User: The target is protein-glutamate methylesterase from Campylobacterales: MKTSKLVLIGASTGGPGHLNKLLRGIPNQGIPIVIAQHMNTVFIPYFVAQFGREMNMEVIEISQKQYLSGGIFICDKTSALMPESPLAIAPQEIQSIYNPNINVLFQSGVNVCSFTNILAILLTGIGDDGAQGLWELYKAGATCMAESEASAIVYGMPKKAKEINPNLNILHLDDIKARLERFLYVF
The starting nanobody, numbered sequentially along its chain, is: EVQLVESGGGLVRAGGSLRLSCAASLRTSISSFILAGWFRQDPGKEREFVAAILAGGSITSYPDSVKGRFTISKDNARNAVYLQMNNLKPEDTAVYYCAVSLSFLTGEPYYQYWGQGTQVTVSS

Computed backbone of the complex, before any changes:
Amino acid sequence: MKTSKLVLIGASTGGPGHLNKLLRGIPNQGIPIVIAQHMNTVFIPYFVAQFGREMNMEVIEISQKQYLSGGIFICDKTSALMPESPLAIAPQEIQSIYNPNINVLFQSGVNVCSFTNILAILLTGIGDDGAQGLWELYKAGATCMAESEASAIVYGMPKKAKEINPNLNILHLDDIKARLERFLYVF
Amino acid sequence: EVQLVESGGGLVRAGGSLRLSCAASLRTSISSFILAGWFRQDPGKEREFVAAILAGGSITSYPDSVKGRFTISKDNARNAVYLQMNNLKPEDTAVYYCAVSLSFLTGEPYYQYWGQGTQVTVSS
């Protein structure tokens, strides 16, 4: 029986506002929430600071290998989970047109699914990053969902994810928040 | 609907200065976006990134070609973004566009709303 939980979230254009709506008001439940938001690195310190002031959980920038605990973790660079006890995450030296690369994060969760309950969420954004990794997580037994066209600022990454996996749950942002809260608060 | 209107373009001699302005419509605050930015385009070429500023802060980003010569700024009370261009060179001749984004990425595809452009011509 899996005894730990993990949330993975990928986003691009429109993501900062939607991450705020999704996570505002949620207290720390001891479950790590790891975010890959596409971002020019010059703005990462500002985003982490501003987002942290608006959250009821500690917001931590991932700049080196560290162990995950309850709180919100923001990828500085492309990062990957390391299936250790306790679970760890570390930046990766991978060339990519995306920073942080969402597929790398999601794909690294595949090796974690055997001992961790994963909720993986792909939000608004241009392009297709995250779509393939979300499908790999789905096949590995993670709970997966993506933002609907009705709520997305740009219905790009979620659309691609649905095209790859026709069984993917596509939900309005409000419904994603309800599912996230249930995942966090129930067990 | 978001509307952006650039002004301040014109003809200037090499070494001179110009200040471009971008006013947003009354229905939309620039501060409701993540970034405001400037791009420029020569005829037949792709748009080139020139400058970006956080709408909610003061952090800026510039390519090397203009760093030290151009300064982006904003005035939230006037709902406007500015580009101060100093020590202008003939290669700065272009149509200049302002744009706003709901992304922290500065590349052209990440901007949702664009102005119509203002011509800057730098004579030698």
């Amino acid at each position: 029986m899996k005894t730990s939980k993990l949330v993975l979230i990928g986003a691009s254009t429109g993501g900062p506002g939607h991450l705020n709506k999704l996570l505002r008001g949620i207290p720390n439940q001891g479950i790590p929430i790891v975010i890959a938001q596409h971002m020019n690195t010059v703005f990462i310190p500002y985003f982490v600071a501003q987002f942290g002031r608006e959250m009821n959980m500690e917001v931590i920038e991932i700049s080196q290998k560290q162990y995950l605990s309850g709180g919100i973790f923001i990828c500085d660079k492309t990062s990957a989970l390391m299936p250790e006890s306790p679970l760890a995450i570390a930046p990766q030296e991978i060339q990519s047109i995306y920073n942080p690369n969402i597929n790398v994060l999601f794909q690294s969760g595949v090796n974690v699914c055997s001992f961790t309950n994963i909720l993986a969420i792909l939000l608004t954004g241009i392009g297709d990053d995250g779509a393939q990794g979300l499908w790999e997580l789905y096949k590995a037994g993670a709970t997966c969902m993506a933002e609907s066209e009705a709520s997305a600022i740009v219905y790009g990454m979620p659309k691609k994810a649905k095209e790859i996996n026709p069984n993917l749950n596509i939900l309005h942002l409000d419904d994603i928040k309800a599912r996230l809260e249930r995942f966090l608060y129930v067990f | 609907e978001v509307q952006l209107v650039e002004s301040g373009g014109g003809l200037v001699r090499a070494g001179g200065s110009l200040r471009l302005s971008c006013a947003a419509s009354l229905r939309t605050s620039i501060s409701s976006f993540i970034l405001a930015g400037w791009f420029r385009q020569d005829p037949g070429k792709e748009r080139e990134f020139v400058a970006a500023i956080l709408a909610g802060g003061s952090i800026t980003s510039y390519p090397d070609s203009v760093k030290g010569r151009f300064t982006i700024s904003k005035d939230n009370a006037r709902n406007a973004v500015y580009l101060q261009m100093n020590n202008l060179k003939p290669e700065d001749t272009a149509v200049y566009y302002c744009a706003v984004s709901l992304s922290f990425l500065t590349g052209e595809p990440y901007y949702q709303y664009w102005g119509q452009g203002t011509q800057v011509t730098v004579s030698s």

Expert: Every structure and outcome here is computed, with no lab measurement behind it.

User: In the first round, does p.Phe104Asn + p.Pro109Ala sacrifice binding strength?

Expert: Yes, a great deal of predicted strength is lost. The binder's Phe104, in CDR3, nestles among the target's Pro16, Met39, Phe43, Tyr46 and Phe47 and forms a backbone hydrogen bond with Asn40, while the binder's Pro109 only grazes target Ile126. The variant has no reliable pose. Small, polar asparagine probably suits that greasy pocket poorly, though losing the proline's rigidity could also matter.

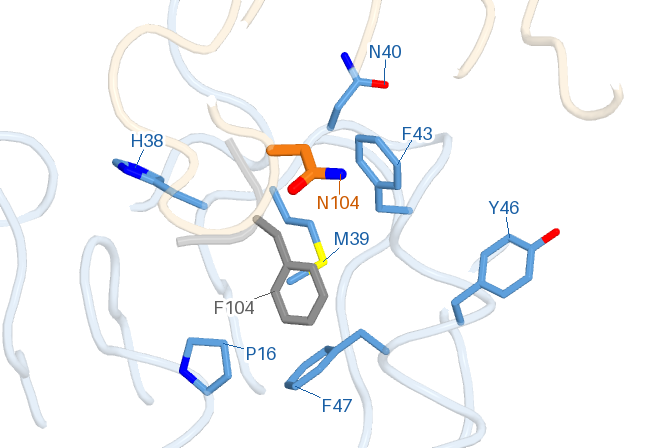
p.Phe104Asn near target Pro16, Met39, Phe43, Tyr46 and Phe47, with the old side chain gray, the new one orange and the target's residues blue. Only one of the repeated predictions is pictured each time, with dashes for its possible hydrogen bonds; the discussion ignores those that don't recur across predictions.

User: Should p.Ile59Val be avoided?

Expert: Not necessarily; it is predicted to be neutral. In CDR2, Ile59 rests against the target's Phe43, and valine keeps that contact while also touching Val42. A slightly smaller branched hydrophobe seems to serve equally well. With no gain, the starting design stays.

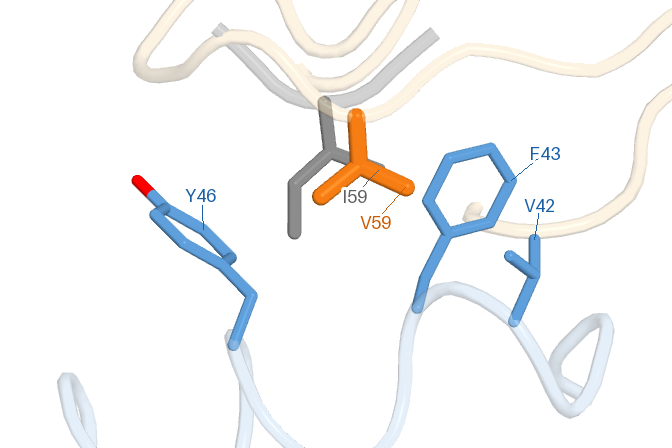
p.Ile59Val beside target Val42, Phe43 and Tyr46.

User: Does p.Ile59Leu + p.Leu105Tyr make a better or a worse binder?

Expert: A far worse one, by prediction. Before the changes, Ile59 meets the target's Phe43, and Leu105 in CDR3 lies against its His38 and Met39; afterward, the binder cannot be placed with confidence. Tyrosine may be too bulky at 105, but the reshaped side chain at 59 could share the blame.

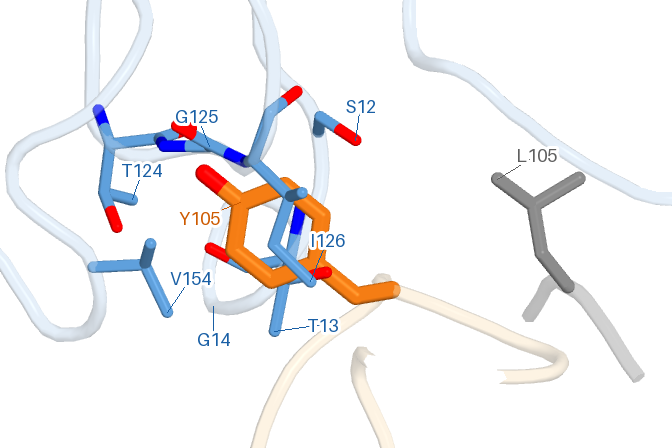
p.Leu105Tyr overlaid on the earlier pose, near target Ser12, Thr13, Gly14 and Ile126.

User: For p.Phe104Trp + p.Tyr110Gly, which way does binding move?

Expert: Steeply downward in the model, with no trustworthy pose. Tryptophan puts a larger ring system where Phe104 fits the target's hydrophobic pocket, and glycine removes the CDR3 ring that leans on target Ile126. Either crowding or the lost contact might be responsible.

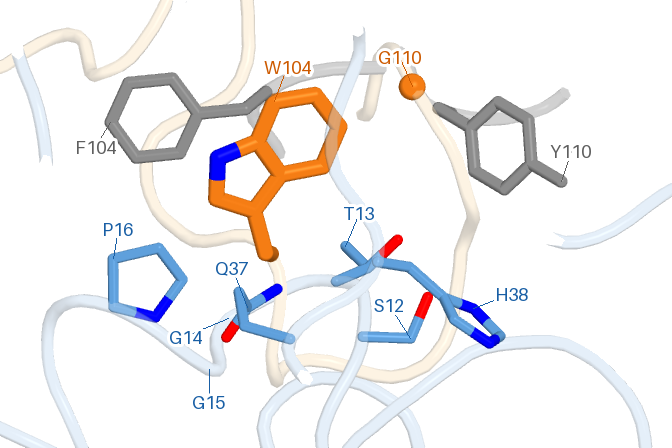
p.Phe104Trp + p.Tyr110Gly overlaid on the earlier pose, near target Thr13, Gly14, Pro16 and His38.

User: Would p.Leu54Ile + p.Ser61Asp disrupt binding?

Expert: No, it enhances predicted binding, and both changes enter the best design so far. Both lie in CDR2. Isoleucine keeps leucine's contacts with the target's Phe43 and Tyr46, while position 61 goes from brushing target Asn40 to resting on Val42. A snugger fit on the aromatic rings or the added contact could help, but the two cannot be told apart.

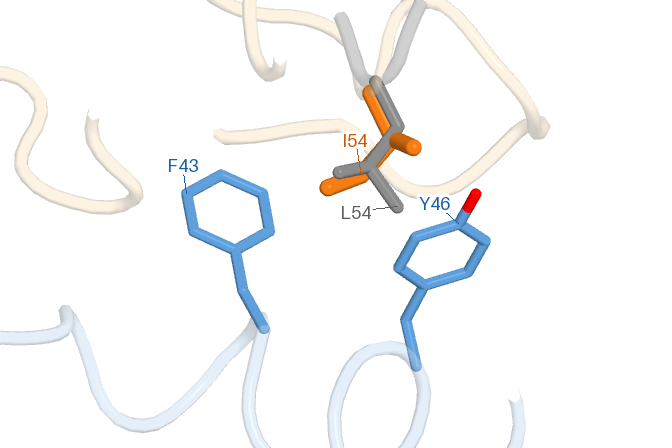
p.Leu54Ile against target Phe43 and Tyr46.

User: What does p.Tyr110Met do to binding?

Expert: It greatly weakens predicted binding. Tyr110 covers the target's Ile126, and with methionine no dependable pose emerges. Since the variant carrying glycine here also fares badly, the position probably needs a broad, rigid ring, which a flexible hydrophobic chain cannot replace.

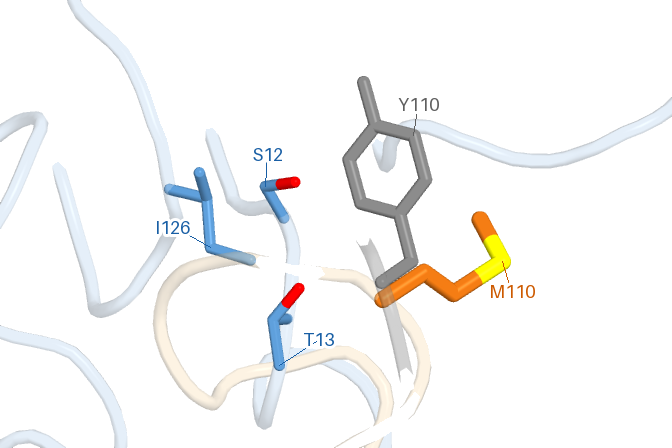
p.Tyr110Met overlaid on the earlier pose, near target Ser12, Thr13 and Ile126.

User: Does p.Leu102Asn cost binding strength?

Expert: Yes, predicted strength falls. This CDR3 residue forms a backbone-to-backbone hydrogen bond with the target's Gly14 both before and after the change, so the contacts do not explain the drop. Leucine's nonpolar side chain may help support the loop.

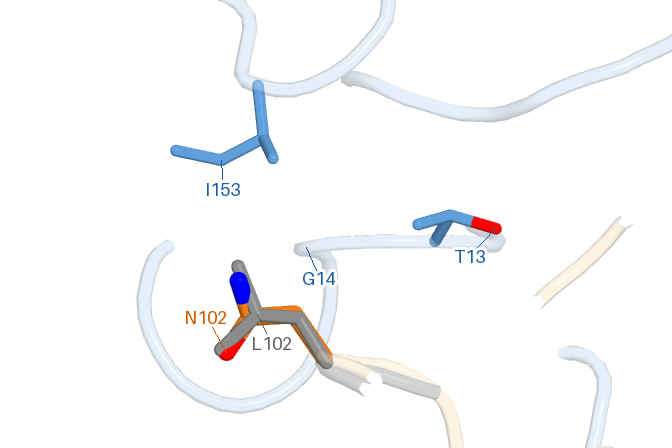
p.Leu102Asn near target Thr13, Gly14 and Ile153.

User: Is p.Leu102Ser + p.Leu105Trp one to avoid?

Expert: Yes, computed binding drops sharply. Leu102 bonds to the target's Gly14 and Leu105 sits on its His38 and Met39, but the variant has no credible placement. It combines another polar residue at 102 with another large aromatic at 105, and either could be at fault.

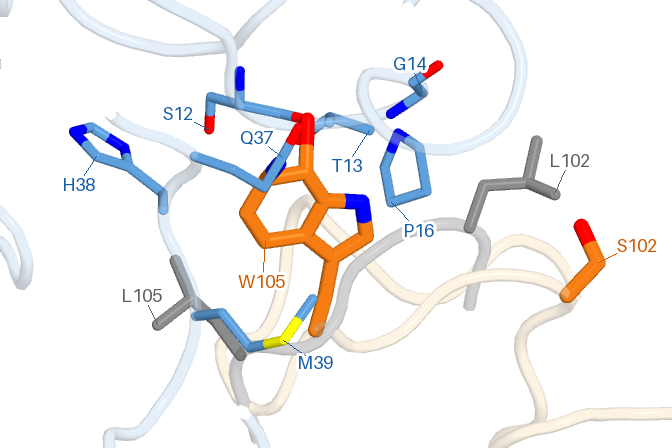
p.Leu102Ser + p.Leu105Trp near target Thr13, Gly14, His38 and Met39.

User: Could you assess whether p.Phe104Tyr makes the binder better or worse?

Expert: Better, as modelled, and it joins the best design so far. Tyrosine retains the contacts with the target's Pro16, Met39, Phe43, Tyr46 and Phe47, along with the backbone bond to Asn40. The pocket evidently accommodates a hydroxyl on the same ring, though no new contact accounts for the gain.

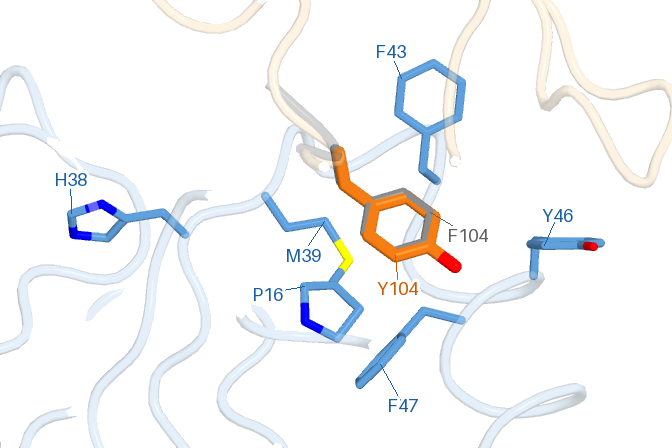
p.Phe104Tyr among target Pro16, Met39, Phe43, Tyr46 and Phe47.

User: In which direction does p.Tyr104Trp shift binding?

Expert: Far downward, the predictions say. Tyrosine's pocket contacts and its bond to target Asn40 give way to an uncertain pose. This time tryptophan is the only change, which suggests that the pocket takes a single six-membered ring but not a wider, fused pair.

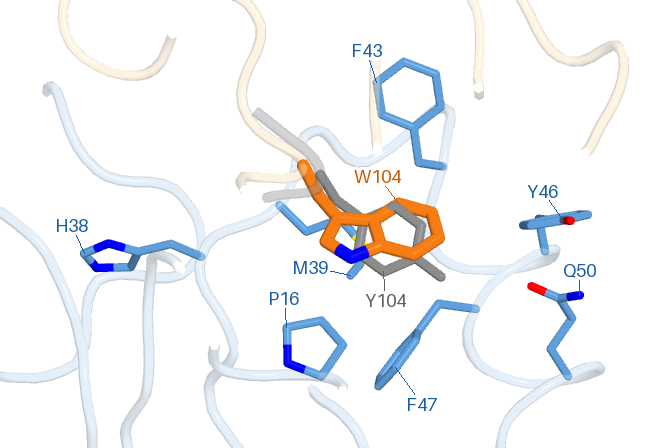
p.Tyr104Trp near target Pro16, Met39, Phe43, Tyr46 and Phe47.

User: Would p.Ile54Met + p.Leu105Ser disturb binding?

Expert: Yes, predicted binding is badly disrupted. Methionine still touches the target's Phe43 and Tyr46. Serine trades leucine's packing on target His38 and Met39 for a hydrogen bond to the Met39 backbone, and the binder's Thr106 gains contact with target Asn40. These additions may not repay the lost hydrophobic surface, although methionine's flexibility could also cost something.

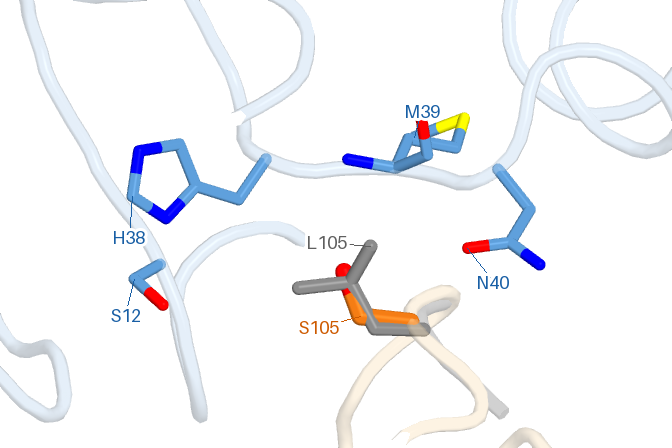
p.Leu105Ser beside target His38, Met39 and Asn40.

User: What effect does p.Ala52Met + p.Tyr104Arg have?

Expert: It weakens modelled binding severely, leaving no convincing pose. Ala52, in CDR2, only skims the target's Phe43, whereas Tyr104 fills the hydrophobic pocket. Burying arginine's charge there is likely to be costly, and methionine may lack room at 52, but this round isolates neither.

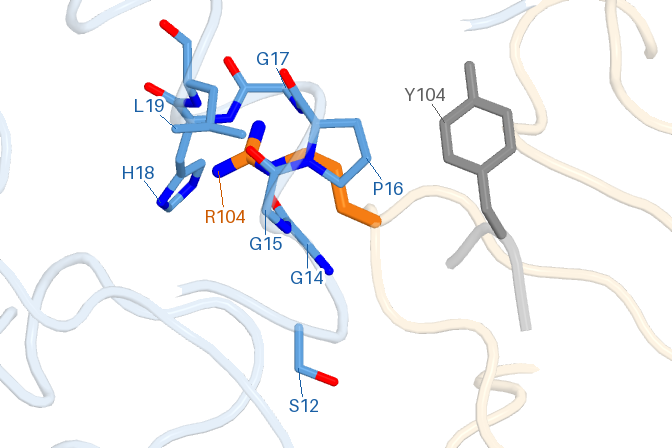
p.Tyr104Arg overlaid on the earlier pose, near target Gly14, Pro16, His18 and Leu19.

User: Does p.Gly57Ile give up binding strength?

Expert: Yes, predicted strength falls a long way. Gly57 in CDR2 hardly reaches the target's Tyr46, and isoleucine does settle against it, so the added contact does not explain the result. The loop may need a backbone shape that glycine adopts easily and a branched residue resists.

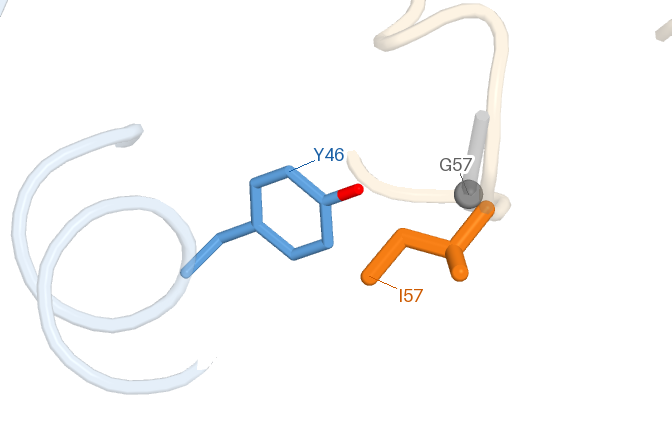
p.Gly57Ile beside target Tyr46.

User: Should a designer steer clear of p.Ile59Met + p.Leu102Arg?

Expert: Yes, expected binding drops heavily. Ile59 by now touches the target's Phe43 and Tyr46; methionine keeps both and adds Val42, while the binder's Asp61 loses its own contact with Val42. Arginine preserves the backbone bond to target Gly14. The loss fits the other polar replacements of Leu102, though methionine may contribute.

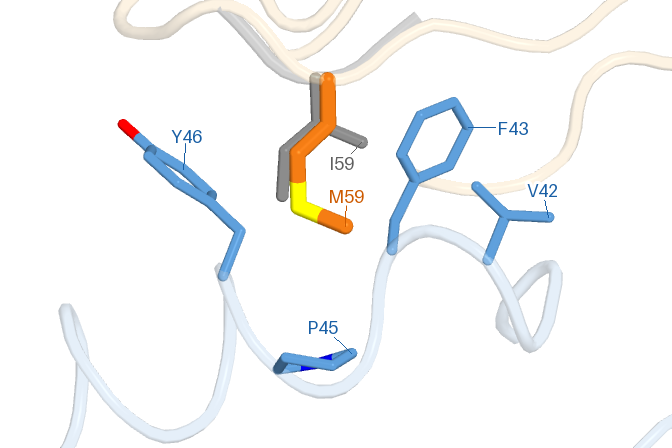
p.Ile59Met near target Val42, Phe43, Pro45 and Tyr46.

User: Is the binder better or worse with p.Leu35Val?

Expert: Much worse, according to the prediction. Leucine and valine at this CDR1 position both contact the target's Phe43, so the contacts alone give no reason. The shorter valine perhaps fills the space beside that ring less completely.

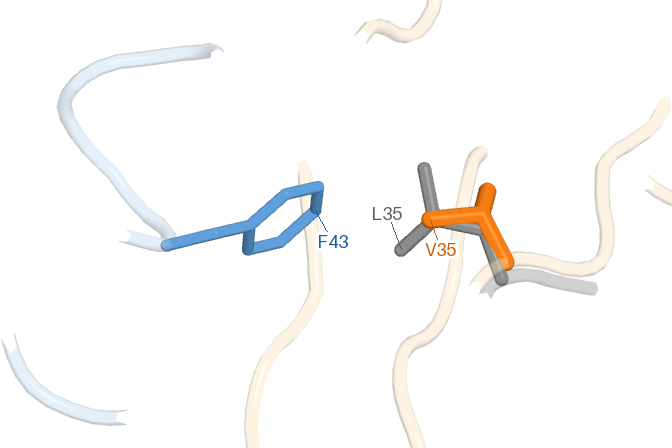
p.Leu35Val beside target Phe43.

User: Which way does binding go with p.Leu105Ile?

Expert: Upward in the model, so this change is carried into the best design so far. Isoleucine maintains the packing on the target's His38 and Met39, and the backbone of the binder's Thr106 gains a hydrogen bond to target Asn40. Branching closer to the backbone may position the loop better while preserving a medium-sized hydrophobe, which the tyrosine, tryptophan and serine variants all lack.

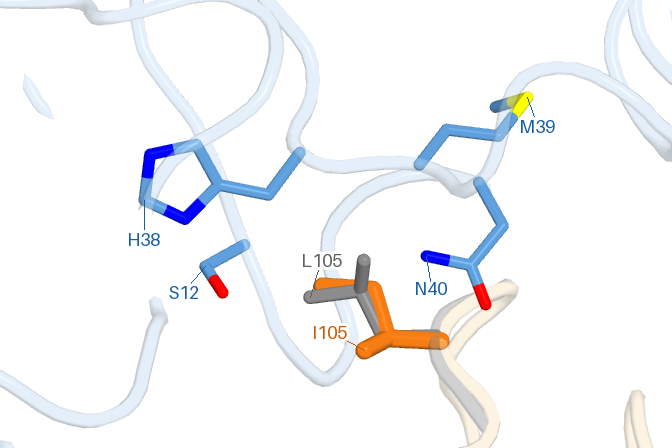
p.Leu105Ile beside target His38, Met39 and Asn40.

User: Would p.Thr106Lys disrupt binding?

Expert: Yes, the predicted disruption is large. Thr106 in CDR3 hydrogen-bonds to the target's Asn40 through both backbone and side chain, and also rests on Phe43. With lysine, no pose is reliable. A long, charged chain probably cannot reproduce threonine's compact pairing of a hydroxyl and a methyl group.

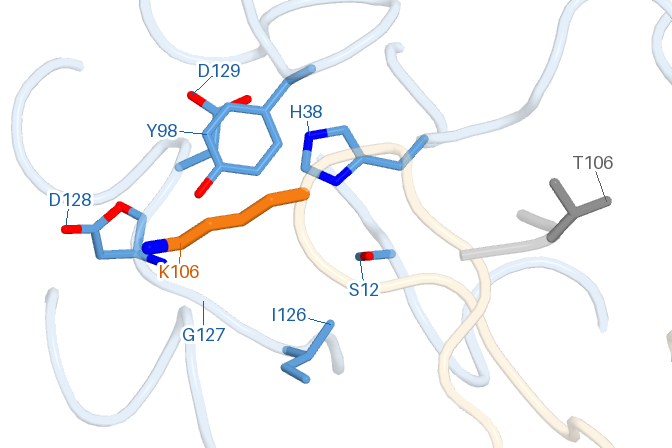
p.Thr106Lys overlaid on the earlier pose, near target His38, Tyr98, Ile126 and Asp128.

User: Which design is best overall?

Expert: The one carrying p.Leu54Ile + p.Ser61Asp + p.Phe104Tyr + p.Leu105Ile. It is predicted to bind far better than the starting design, with a confidently modelled interface. Its sequence is: EVQLVESGGGLVRAGGSLRLSCAASLRTSISSFILAGWFRQDPGKEREFVAAIIAGGSITDYPDSVKGRFTISKDNARNAVYLQMNNLKPEDTAVYYCAVSLSYITGEPYYQYWGQGTQVTVSS

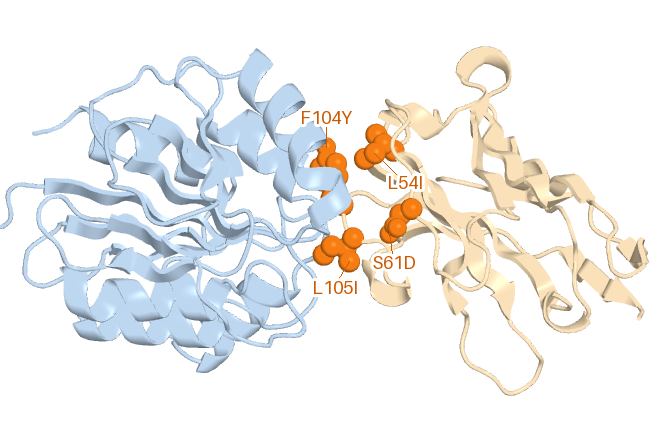
The whole final complex, with the target pale blue, the binder pale orange and the side chains that differ from the start as orange spheres.

User: What does this target want from a binder?

Expert: The predictions favor close-fitting hydrophobic cover around the target's Phe43 and Tyr46, supported by hydrogen bonds to Gly14 and Asn40. At the center, binder position 104 needs a single aromatic ring, tyrosine ahead of phenylalanine. Beside it, the preferred residues are isoleucine at 105 for target His38 and Met39, threonine at 106 for Asn40, leucine at 102, and tyrosine at 110 for Ile126.

Around the target's aromatic rings, the predictions favor binder Leu35, isoleucine or valine at 59, and Ile54, whose benefit is seen only together with Asp61. Binder Ile34 and Ser103 touch target Pro16 and Thr13, and the Gly56 backbone bonds to target Tyr46, but these positions are untested.

The single changes to avoid are tryptophan at 104, methionine at 110, lysine at 106, valine at 35, isoleucine at 57 and, less severely, asparagine at 102. Asparagine or arginine at 104, and large aromatics or serine at 105, also look unfavorable, though they appear only in pairs of changes. The predicted gains come from preserving the hydrophobic contacts and subtly adjusting shape, and an extra contact alone is no guarantee of improvement.